The target is the flagellar protein FliT from an unclassified member of the Zetaproteobacteria.

Target sequence: MNNLSFEQQLKRCQDALDTFNQCIRKRNWARLEVNGNAINREMKQLQLLFAKAPDLDVEMQNRMRYLEIKFRRVQRQLAAQMGAVQEDLVMLERGIRRADTIRATLHG

Starting minibinder sequence: MEEIKRFFKRFNLVNEIALAIFEIFSDDDLDDEEKKERLRVEVRKLRQAIEDFPGDDFPDFLQFIKAIVVILSDLGPEAREFLEEVVEELEEEE

This is the structural model for those sequences.
């Protein structure tokens, strides 16, 4: 067990989170489950490596804290997209009403 | 070290619940009532587990679960309303 293997697995976890975040930003909901399974798989492997060698140096401990912050940020971004989707639907409804009013006025 | 173990425990719990929710909505053998009942169980598990993690983490977890359920998108208005009722019920109990 060496830091190179743990560090490489940690990078895999970060890359999986970045891919998941891109699904959120691009609203690619169809692939959300597949990318979530990838995060779970990579994090499970990271946990196995940690269980074998839990004596992480300070640098690796800090990278783990950064990973947790990144994970929480991804969760928060998903919640924000939900709020934005709801607002977009409200604004679209209002825009449709205004367009219908304008068309009715012009045809009158 | 203990911080890292708590992070892994928190991640495992959130991820297990999220995966269980994906499986519920992917299971064509479950009717809407069975899906609602299983969803209620998973949200209740989330609430209990969050009580083991002090701080302000509960709102983020709950919003994450709400987002996943809505994004799965085949729920329809009735199921979304039910989820919102379950979430609101849990927030009021706090």
């Amino acid at each position: 067990m060496n830091n190179l293997s743990f560090e490489q697995q940690l990078k895999r976890c970060q890359d999986a989170l970045d891919t998941f975040n891109q699904c959120i930003r691009k609203r690619n909901w169809a692939r959300l489950e597949v990318n979530g399974n990838a995060i779970n798989r990579e994090m499970k492997q990271l946990q196995l490596l940690f269980a074998k060698a839990p004596d992480l140096d300070v640098e690796m401990q800090n990278r783990m804290r950064y990973l947790e912050i990144k994970f929480r940020r991804v969760q928060r971004q998903l919640a924000a997209q939900m709020g934005a989707v709801q607002e977009d639907l409200v604004m679209l409804e209002r825009g449709i009403r205004r367009a219908d009013t304008i068309r009715a006025t012009l045809h009158g | 070290m203990e911080e890292i173990k708590r992070f892994f425990k928190r991640f495992n719990l959130v991820n297990e619940i999220a995966l269980a929710i994906f499986e519920i909505f992917s299971d064509d053998d479950l009717d809407d009532e069975e899906k609602k009942e299983r969803l209620r169980v998973e949200v209740r598990k989330l609430r209990q587990a969050i009580e083991d993690f002090p701080g302000d983490d509960f709102p983020d977890f709950l919003q994450f679960i709400k987002a996943i359920v809505v994004i799965l998108s085949d729920l329809g208005p009735e199921a979304r309303e039910f989820l919102e009722e379950v979430v609101e019920e849990l927030e009021e109990e706090e």

All the structures and binding effects here are computed predictions, and none has been measured.

The first step makes the binder swaps Ile4→Leu and Asp57→Ser, and the predicted effect on binding is unfavorable. Ile4, in helix 1, rests against the target's Phe50, Gln61 and Met64, while Asp57, in helix 3, forms a salt bridge with target Arg72. The variant cannot be placed reliably, so the lost charge and the altered branching are both only suspects. The starting design remains the baseline.

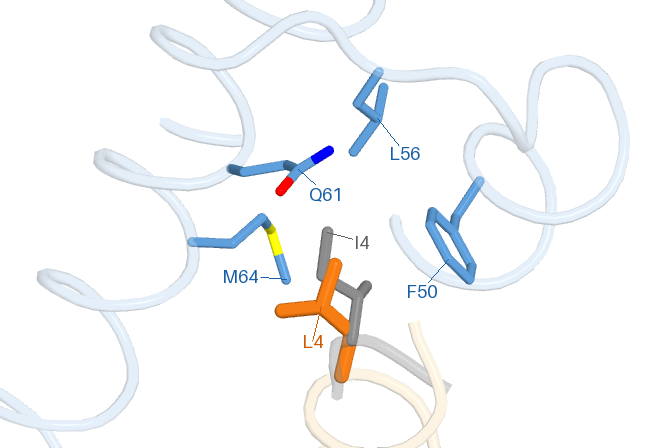
Ile4→Leu beside target Phe50, Gln61 and Met64, with the old side chain in gray, the new one in orange and target residues in blue. Dashes in these pictures mark polar contacts in a single prediction; the text goes by what most predictions agree on, which may be fewer bonds.

With Arg10→Tyr and Phe64→Tyr, the binder is predicted to bind more tightly. Arg10 puts a positive charge from helix 1 close to the target's Arg72. Tyrosine instead lies against target Phe71, Arg72 and Gln75 and hydrogen bonds to Gln75, which looks like a good trade for a repulsion. In helix 3, Tyr64 keeps the contacts with target Gln75 and Leu78 and adds Phe20. Either swap could be responsible, and both enter the baseline.

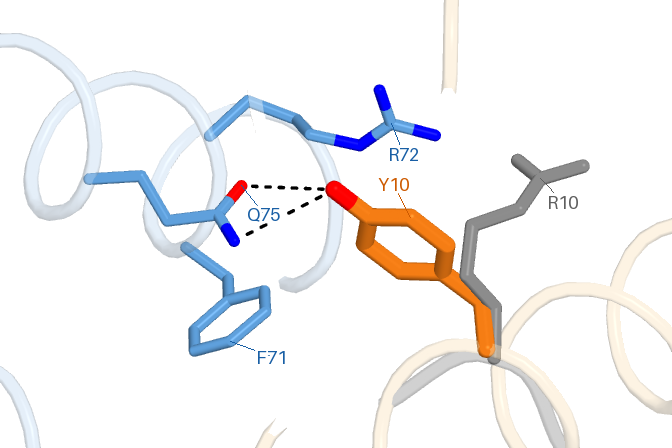
Arg10→Tyr with target Phe71, Arg72 and Gln75, the old binder laid onto the new pose.

The modelled interface after Phe11→Leu, Phe58→Tyr and Val87→Ile is much less stable, and the baseline stays. Phe11 sits among the target's Ile39, Asn40, Met43 and Phe71, whereas Phe58 has no steady partner and Val87, in helix 4, touches target Met91. Leucine may fill the space of the Phe11 ring poorly, but there is no dependable pose to check this against.

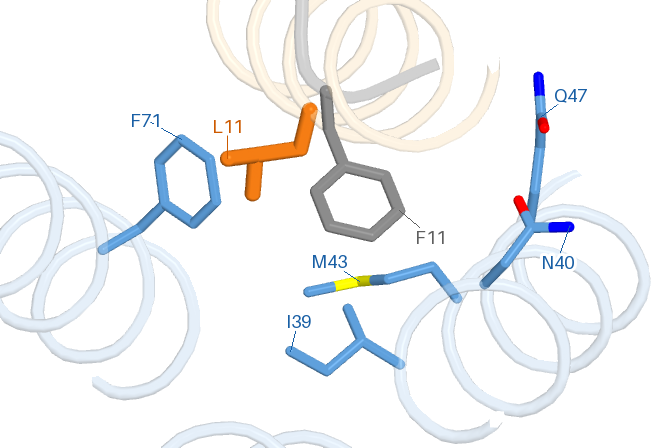
Phe11→Leu among target Ile39, Asn40, Met43 and Phe71.

For Val14→Ser, Phe22→Leu and Val70→Leu, the computed effect on binding is favorable. Val14 only grazes the target's Phe71 and Gln75, while serine's hydroxyl makes a hydrogen bond to Gln75. Leu22 holds the same contacts as before, with target Leu32 and Glu33, and the longer Leu70 reaches beyond target Met82 to Ala84 and Glu87. The pose also shifts, bringing binder Leu46 onto target Ile96 and binder Glu23 near the like-charged target Glu33. The added bonding and packing probably outweigh that repulsion, and all three swaps are kept.

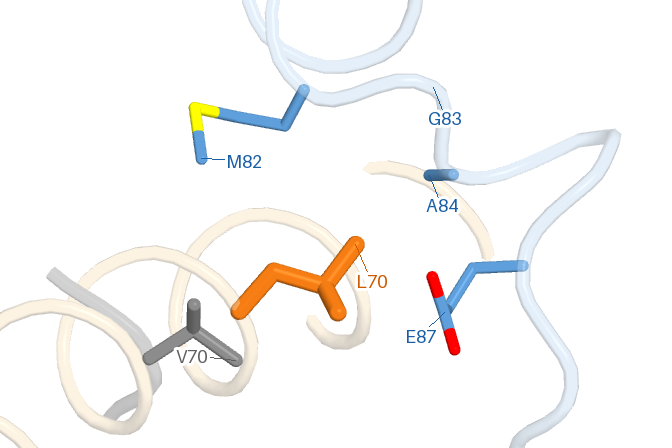
Val70→Leu next to target Met82, Gly83, Ala84 and Glu87.

With Phe8→Trp and Ala67→Phe, the binder is expected to bind far less tightly, so neither is kept. Phe8 already nestles among the target's Met43, Leu46, Gln47, Phe50 and Met64, and Ala67 lies against target Leu78 and Met82. Both swaps add bulk where the surfaces already meet. Crowding is a reasonable guess, though the variant yields no trustworthy pose.

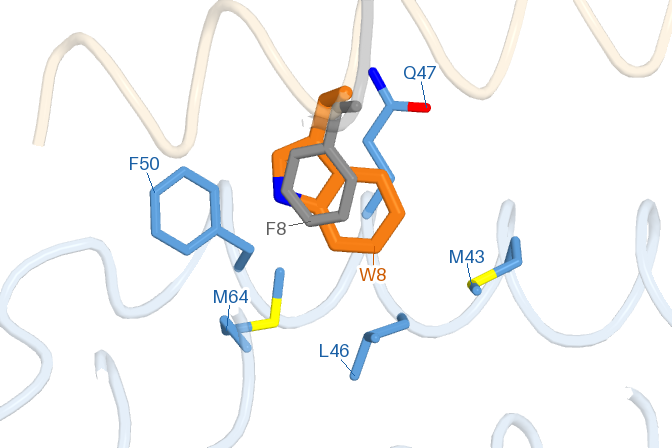
Phe8→Trp among target Met43, Leu46, Gln47, Phe50 and Met64.

After Arg47→Trp, Ile71→Val and Val87→Gly, the predicted interface is much less stable, and the baseline holds. In helix 2, Trp47 settles on the target's Ile96 and Ala99, where arginine made only light contact. The shorter Val71 keeps target Trp29 but trades Leu78 and Met82 for Leu32, and Gly87 merely brushes target Met91. Binder Ser14 also loses its hydrogen bond, although new contacts form elsewhere. Thinner packing at position 71 or a helix loosened by glycine could explain the drop.

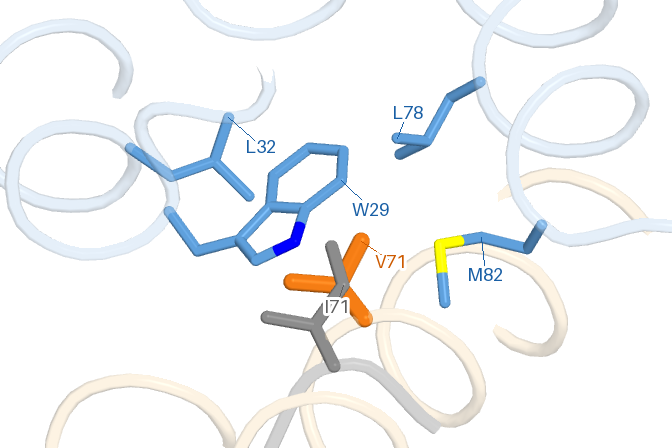
Ile71→Val with target Trp29, Leu32, Leu78 and Met82.

The swaps Asn15→Gln and Leu75→Glu have a favorable predicted effect on binding. Asn15 hydrogen bonds to the target's Asn40. Glutamine, longer by a methylene, keeps that bond and also leans on target Asn40 and Phe71. Binder position 75 has no lasting target contact with either side chain. Helix 4 engages more, with binder Val87 against target Met91 and Leu92 and binder Glu91 bonding to the backbone of target Gly95. Gln15 offers the more direct explanation, but its share is not isolated. Both swaps join the baseline.

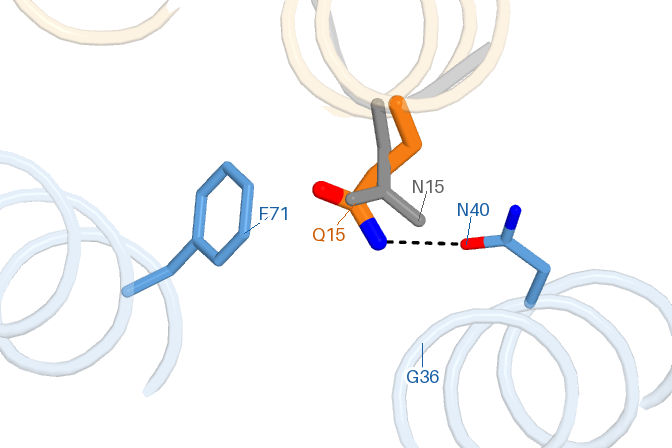
Asn15→Gln beside target Gly36, Asn40 and Phe71.

With Lys5→Arg and Leu19→Gln, modelled binding is far weaker, and the pair is dropped. Arg5 rests on the target's Phe50 just as lysine does. Leu19, however, covers target Gly36 and Asn37, and glutamine finds no steady contact. The pose shifts, and binder Ser14, Gln15 and Leu22 each lose an interaction. A nonpolar side chain may be the better cover for the shallow patch that glycine leaves on the target helix.

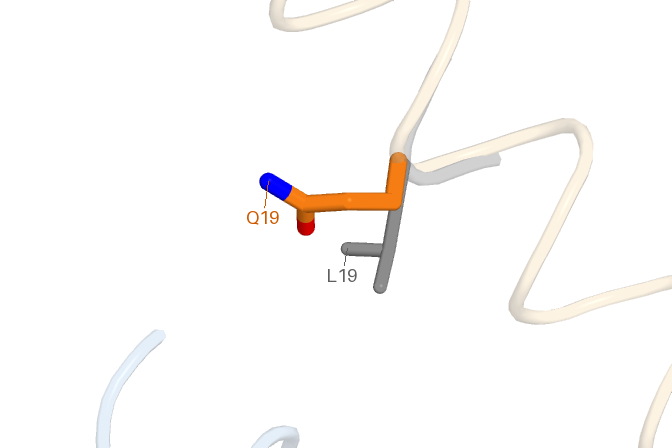
Leu19→Gln, the old binder laid onto the new pose, with no target residue near enough to be drawn.

The interface after Phe8→Tyr, Arg47→Gln and Asp74→Val is computed to be much less stable, leaving the baseline unchanged. Before the swaps, Arg47 lies on the target's Ile96 and Asp74 hardly reaches target Met82. Phe8 is much more involved, and its largely nonpolar pocket may have no place for a hydroxyl. Without a reliable pose, that remains an inference.

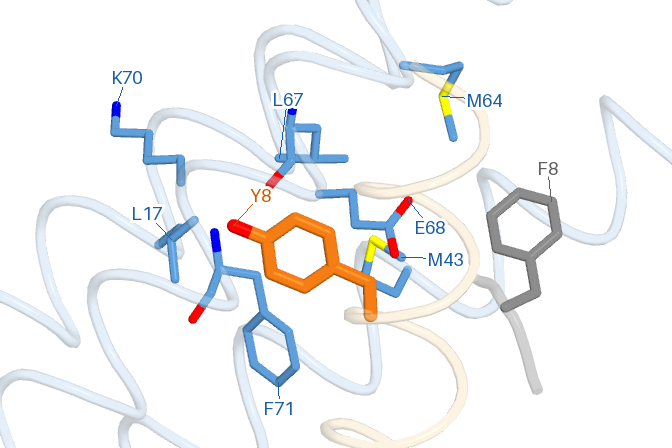
Phe8→Tyr with target Met43, Met64, Leu67 and Phe71, the variant laid onto the earlier design's pose.

For Phe7→Leu, Phe11→Tyr and Leu62→Met, the predicted effect is strongly unfavorable, and none carries forward. Phe7 spreads across the target's Met43, Met64, Leu67, Glu68 and Phe71, Phe11 shares Met43 and Phe71 with it, and Leu62 meets target Leu92 and Glu93. Removing one ring and adding a hydroxyl to its neighbor could disturb their joint packing, but the variant has no settled pose to show it.

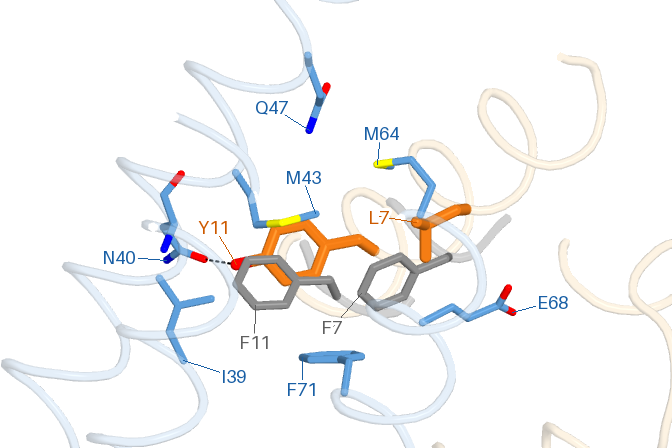
Phe11→Tyr and Phe7→Leu with target Ile39, Asn40, Met43, Met64, Glu68 and Phe71.

With Phe8→Gln and Gln15→Tyr, the binder is predicted to hold the target far more loosely, so the baseline stands. The first swap puts a polar amide where a ring fills the pocket around target Leu46 and Phe50. The second replaces the amide bonded to target Asn40 with a bulky ring. Either could be a mismatch, and the new contacts cannot be assigned with confidence.

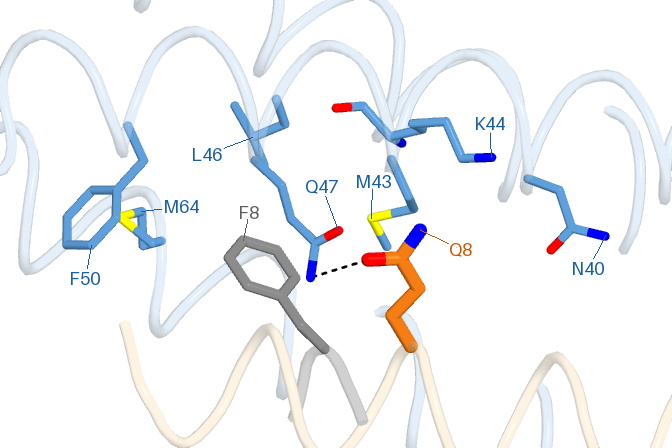
Phe8→Gln among target Met43, Leu46, Gln47, Phe50 and Met64.

After Met1→Ser and Asp60→Gln, the modelled interface is less stable, and both are discarded. Met1, in the binder's N-terminal loop, lies across the target's Phe50, Pro54 and Asp55, while serine just skims Phe50. Asp60 forms salt bridges with target Arg72 and Arg76. Neutral Gln60 still touches Arg76 but makes neither bridge. Lost packing and lost charge pairing may both contribute.

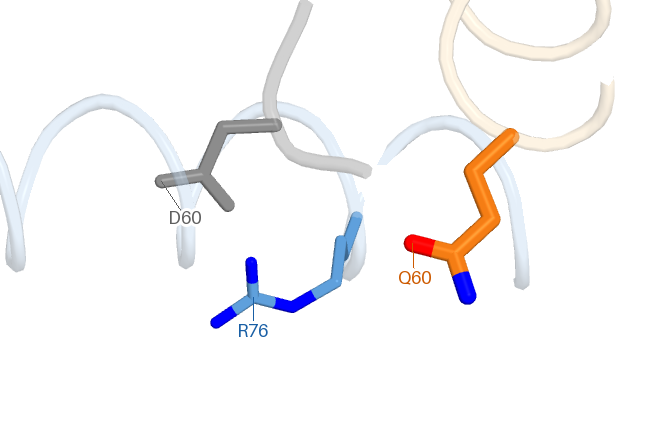
Asp60→Gln beside target Arg76, the old binder laid onto the new pose.

The computed effect of Ile4→Ala, Phe11→Arg and Arg47→Lys is strongly unfavorable, so the baseline is retained. Ala4 keeps the target's Phe50 but no longer reaches Met64, and Lys47 only grazes target Ile96 and its neighbors. Arg11 leaves target Ile39, Asn40 and Met43, gaining a hydrogen bond to Gln75 but placing its charge near Arg72. Vacating a nonpolar patch while adding repulsion probably costs more than that bond returns.

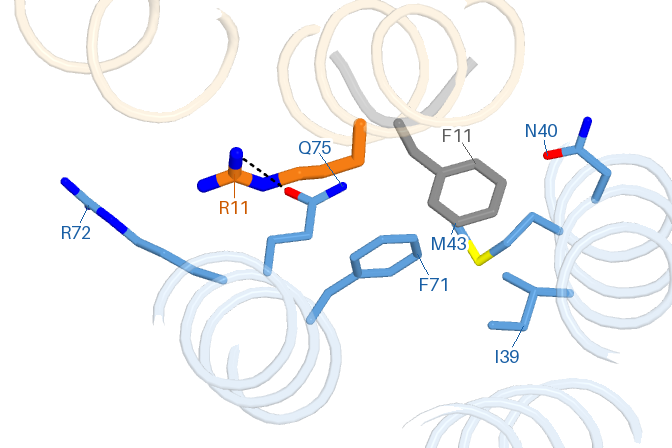
Phe11→Arg with target Ile39, Asn40, Met43, Phe71, Arg72 and Gln75.

With Leu19→Gln and Asp57→Ser, expected binding is far weaker, and neither swap is adopted. Gln19 again lets go of the target's Gly36 and Asn37, and Ser57 gives up both the packing and the salt bridge with target Arg72. The pose shifts, and binder Ser14, Gln15 and Leu22 lose the same interactions as in the earlier Gln19 variant. That repetition suggests Leu19 helps seat helix 1, although it is never changed alone.

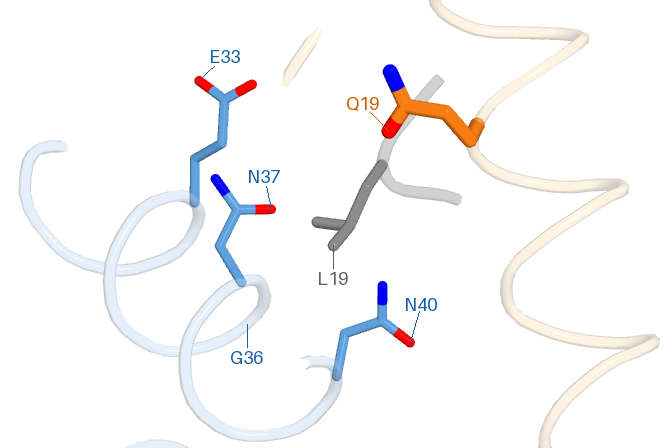
Leu19→Gln near target Glu33, Gly36, Asn37 and Asn40.

The predicted interface after Glu3→Gln, Phe7→Gly and Tyr64→Gly is much less stable, and the baseline remains. These swaps remove the charge that pairs with the target's Arg65, the ring spanning target Met43 and Phe71, and the ring on target Gln75 and Leu78. Glycine also tends to destabilize helices. No convincing pose emerges, and these possible costs cannot be separated.

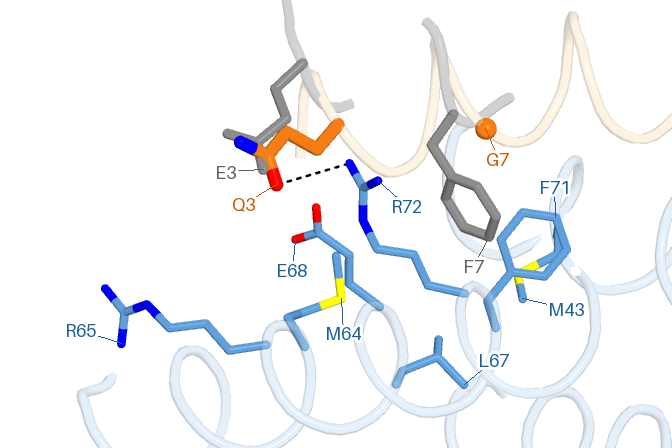
Phe7→Gly and Glu3→Gln with target Met43, Met64, Arg65, Leu67, Glu68 and Phe71.

For Tyr10→Asp and Gln63→Phe, the modelled effect on binding is strongly unfavorable, and both are set aside. Asp10 gains a salt bridge with the target's Arg72 but gives up tyrosine's packing and its hydrogen bond to target Gln75. Position 63 moves from target Val85 to Leu89. The pose shifts, and binder Phe11 and Gln15 lose interactions with target Asn40. Complementary charge apparently does not make up for the lost ring, at least alongside Phe63.

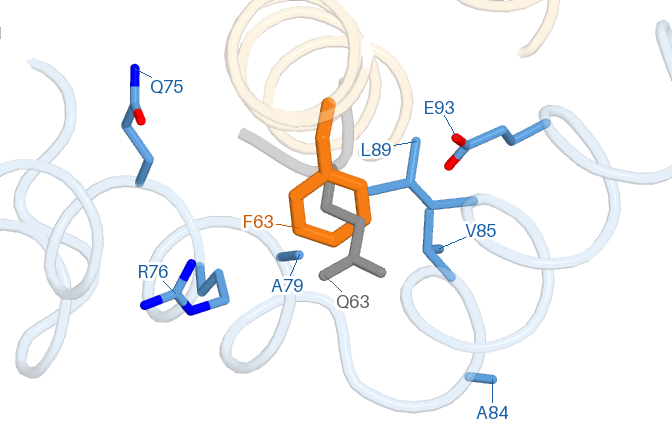
Gln63→Phe near target Ala79, Ala84, Val85 and Leu89.

With Asp60→Leu and Tyr64→Glu, the binder is computed to bind far less tightly, so the baseline does not change. Leu60 cannot pair with the target's Arg72 and Arg76 and only brushes Ala79. Glu64 makes no steady contact where tyrosine rests on target Gln75 and Leu78. The chemistry seems reversed at both sites, with a hydrocarbon offered to arginines and a charge offered to leucine.

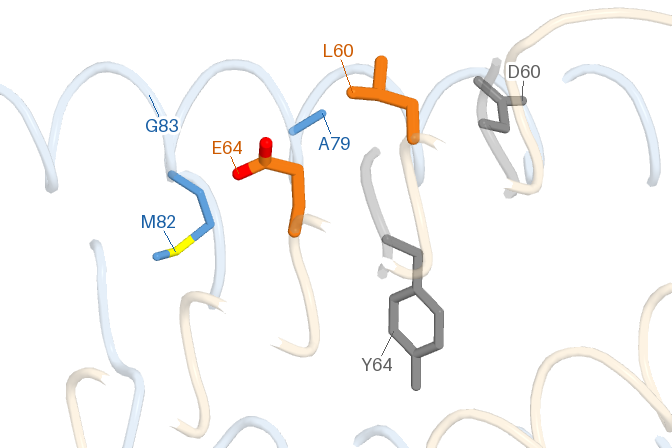
Tyr64→Glu and Asp60→Leu with target Ala79, Met82 and Gly83, the old binder laid onto the new pose.

After Ile4→Asn and Tyr64→Glu, the interface is predicted to be much less stable, and neither swap is kept. Asn4 preserves isoleucine's contacts with the target's Phe50 and Met64 and adds a hydrogen bond to Gln61. Glu64 is again without a partner, and the pose shifts. Losing the ring at position 64 is a recurring suspect, though burying an amide at position 4 may carry its own cost.

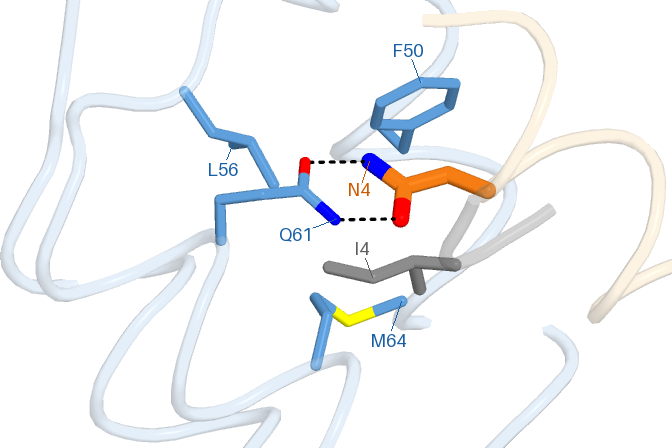
Ile4→Asn with target Phe50, Leu56, Gln61 and Met64, the old binder laid onto the new pose.

The best design overall carries Arg10→Tyr, Val14→Ser, Asn15→Gln, Phe22→Leu, Phe64→Tyr, Val70→Leu and Leu75→Glu. It is predicted to bind far better than the starting design, and its interface is modelled with confidence.

Final sequence: MEEIKRFFKYFNLSQEIALAILEIFSDDDLDDEEKKERLRVEVRKLRQAIEDFPGDDFPDFLQYIKAIVLILSDEGPEAREFLEEVVEELEEEE

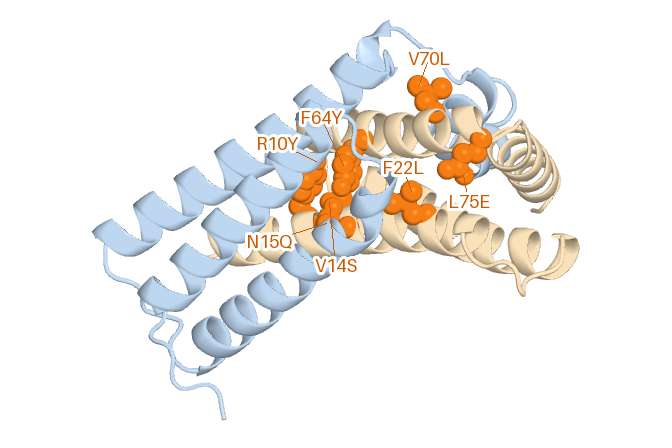
The whole final complex, with the target in pale blue, the binder in pale orange and the side chains that differ from the start as orange spheres.

For this target, the predictions favor a nonpolar stripe along binder helix 1: Ile4 and phenylalanines at 7, 8 and 11, facing the target's Met43, Phe50, Met64 and Phe71, with Leu19 over target Gly36. Alongside it they favor neutral hydrogen bonders, with Tyr10 and Ser14 addressing target Gln75 and Gln15 addressing target Asn40. On helix 3, they prefer aspartates at 57 and 60 for the target's Arg72 and Arg76. Against the target patch around Leu78 and Met82, they prefer an aromatic ring at binder position 64, a small residue at 67 and larger aliphatic ones at 70 and 71.

The predictions disfavor designs that resize or add polarity to those three phenylalanines, bring positive charge near target Arg72, neutralize the aspartates, or put glutamine at binder position 19 or glutamate at 64. Since every step combines swaps, these preferences are best supported where they recur, as at binder positions 8, 11, 19 and 64.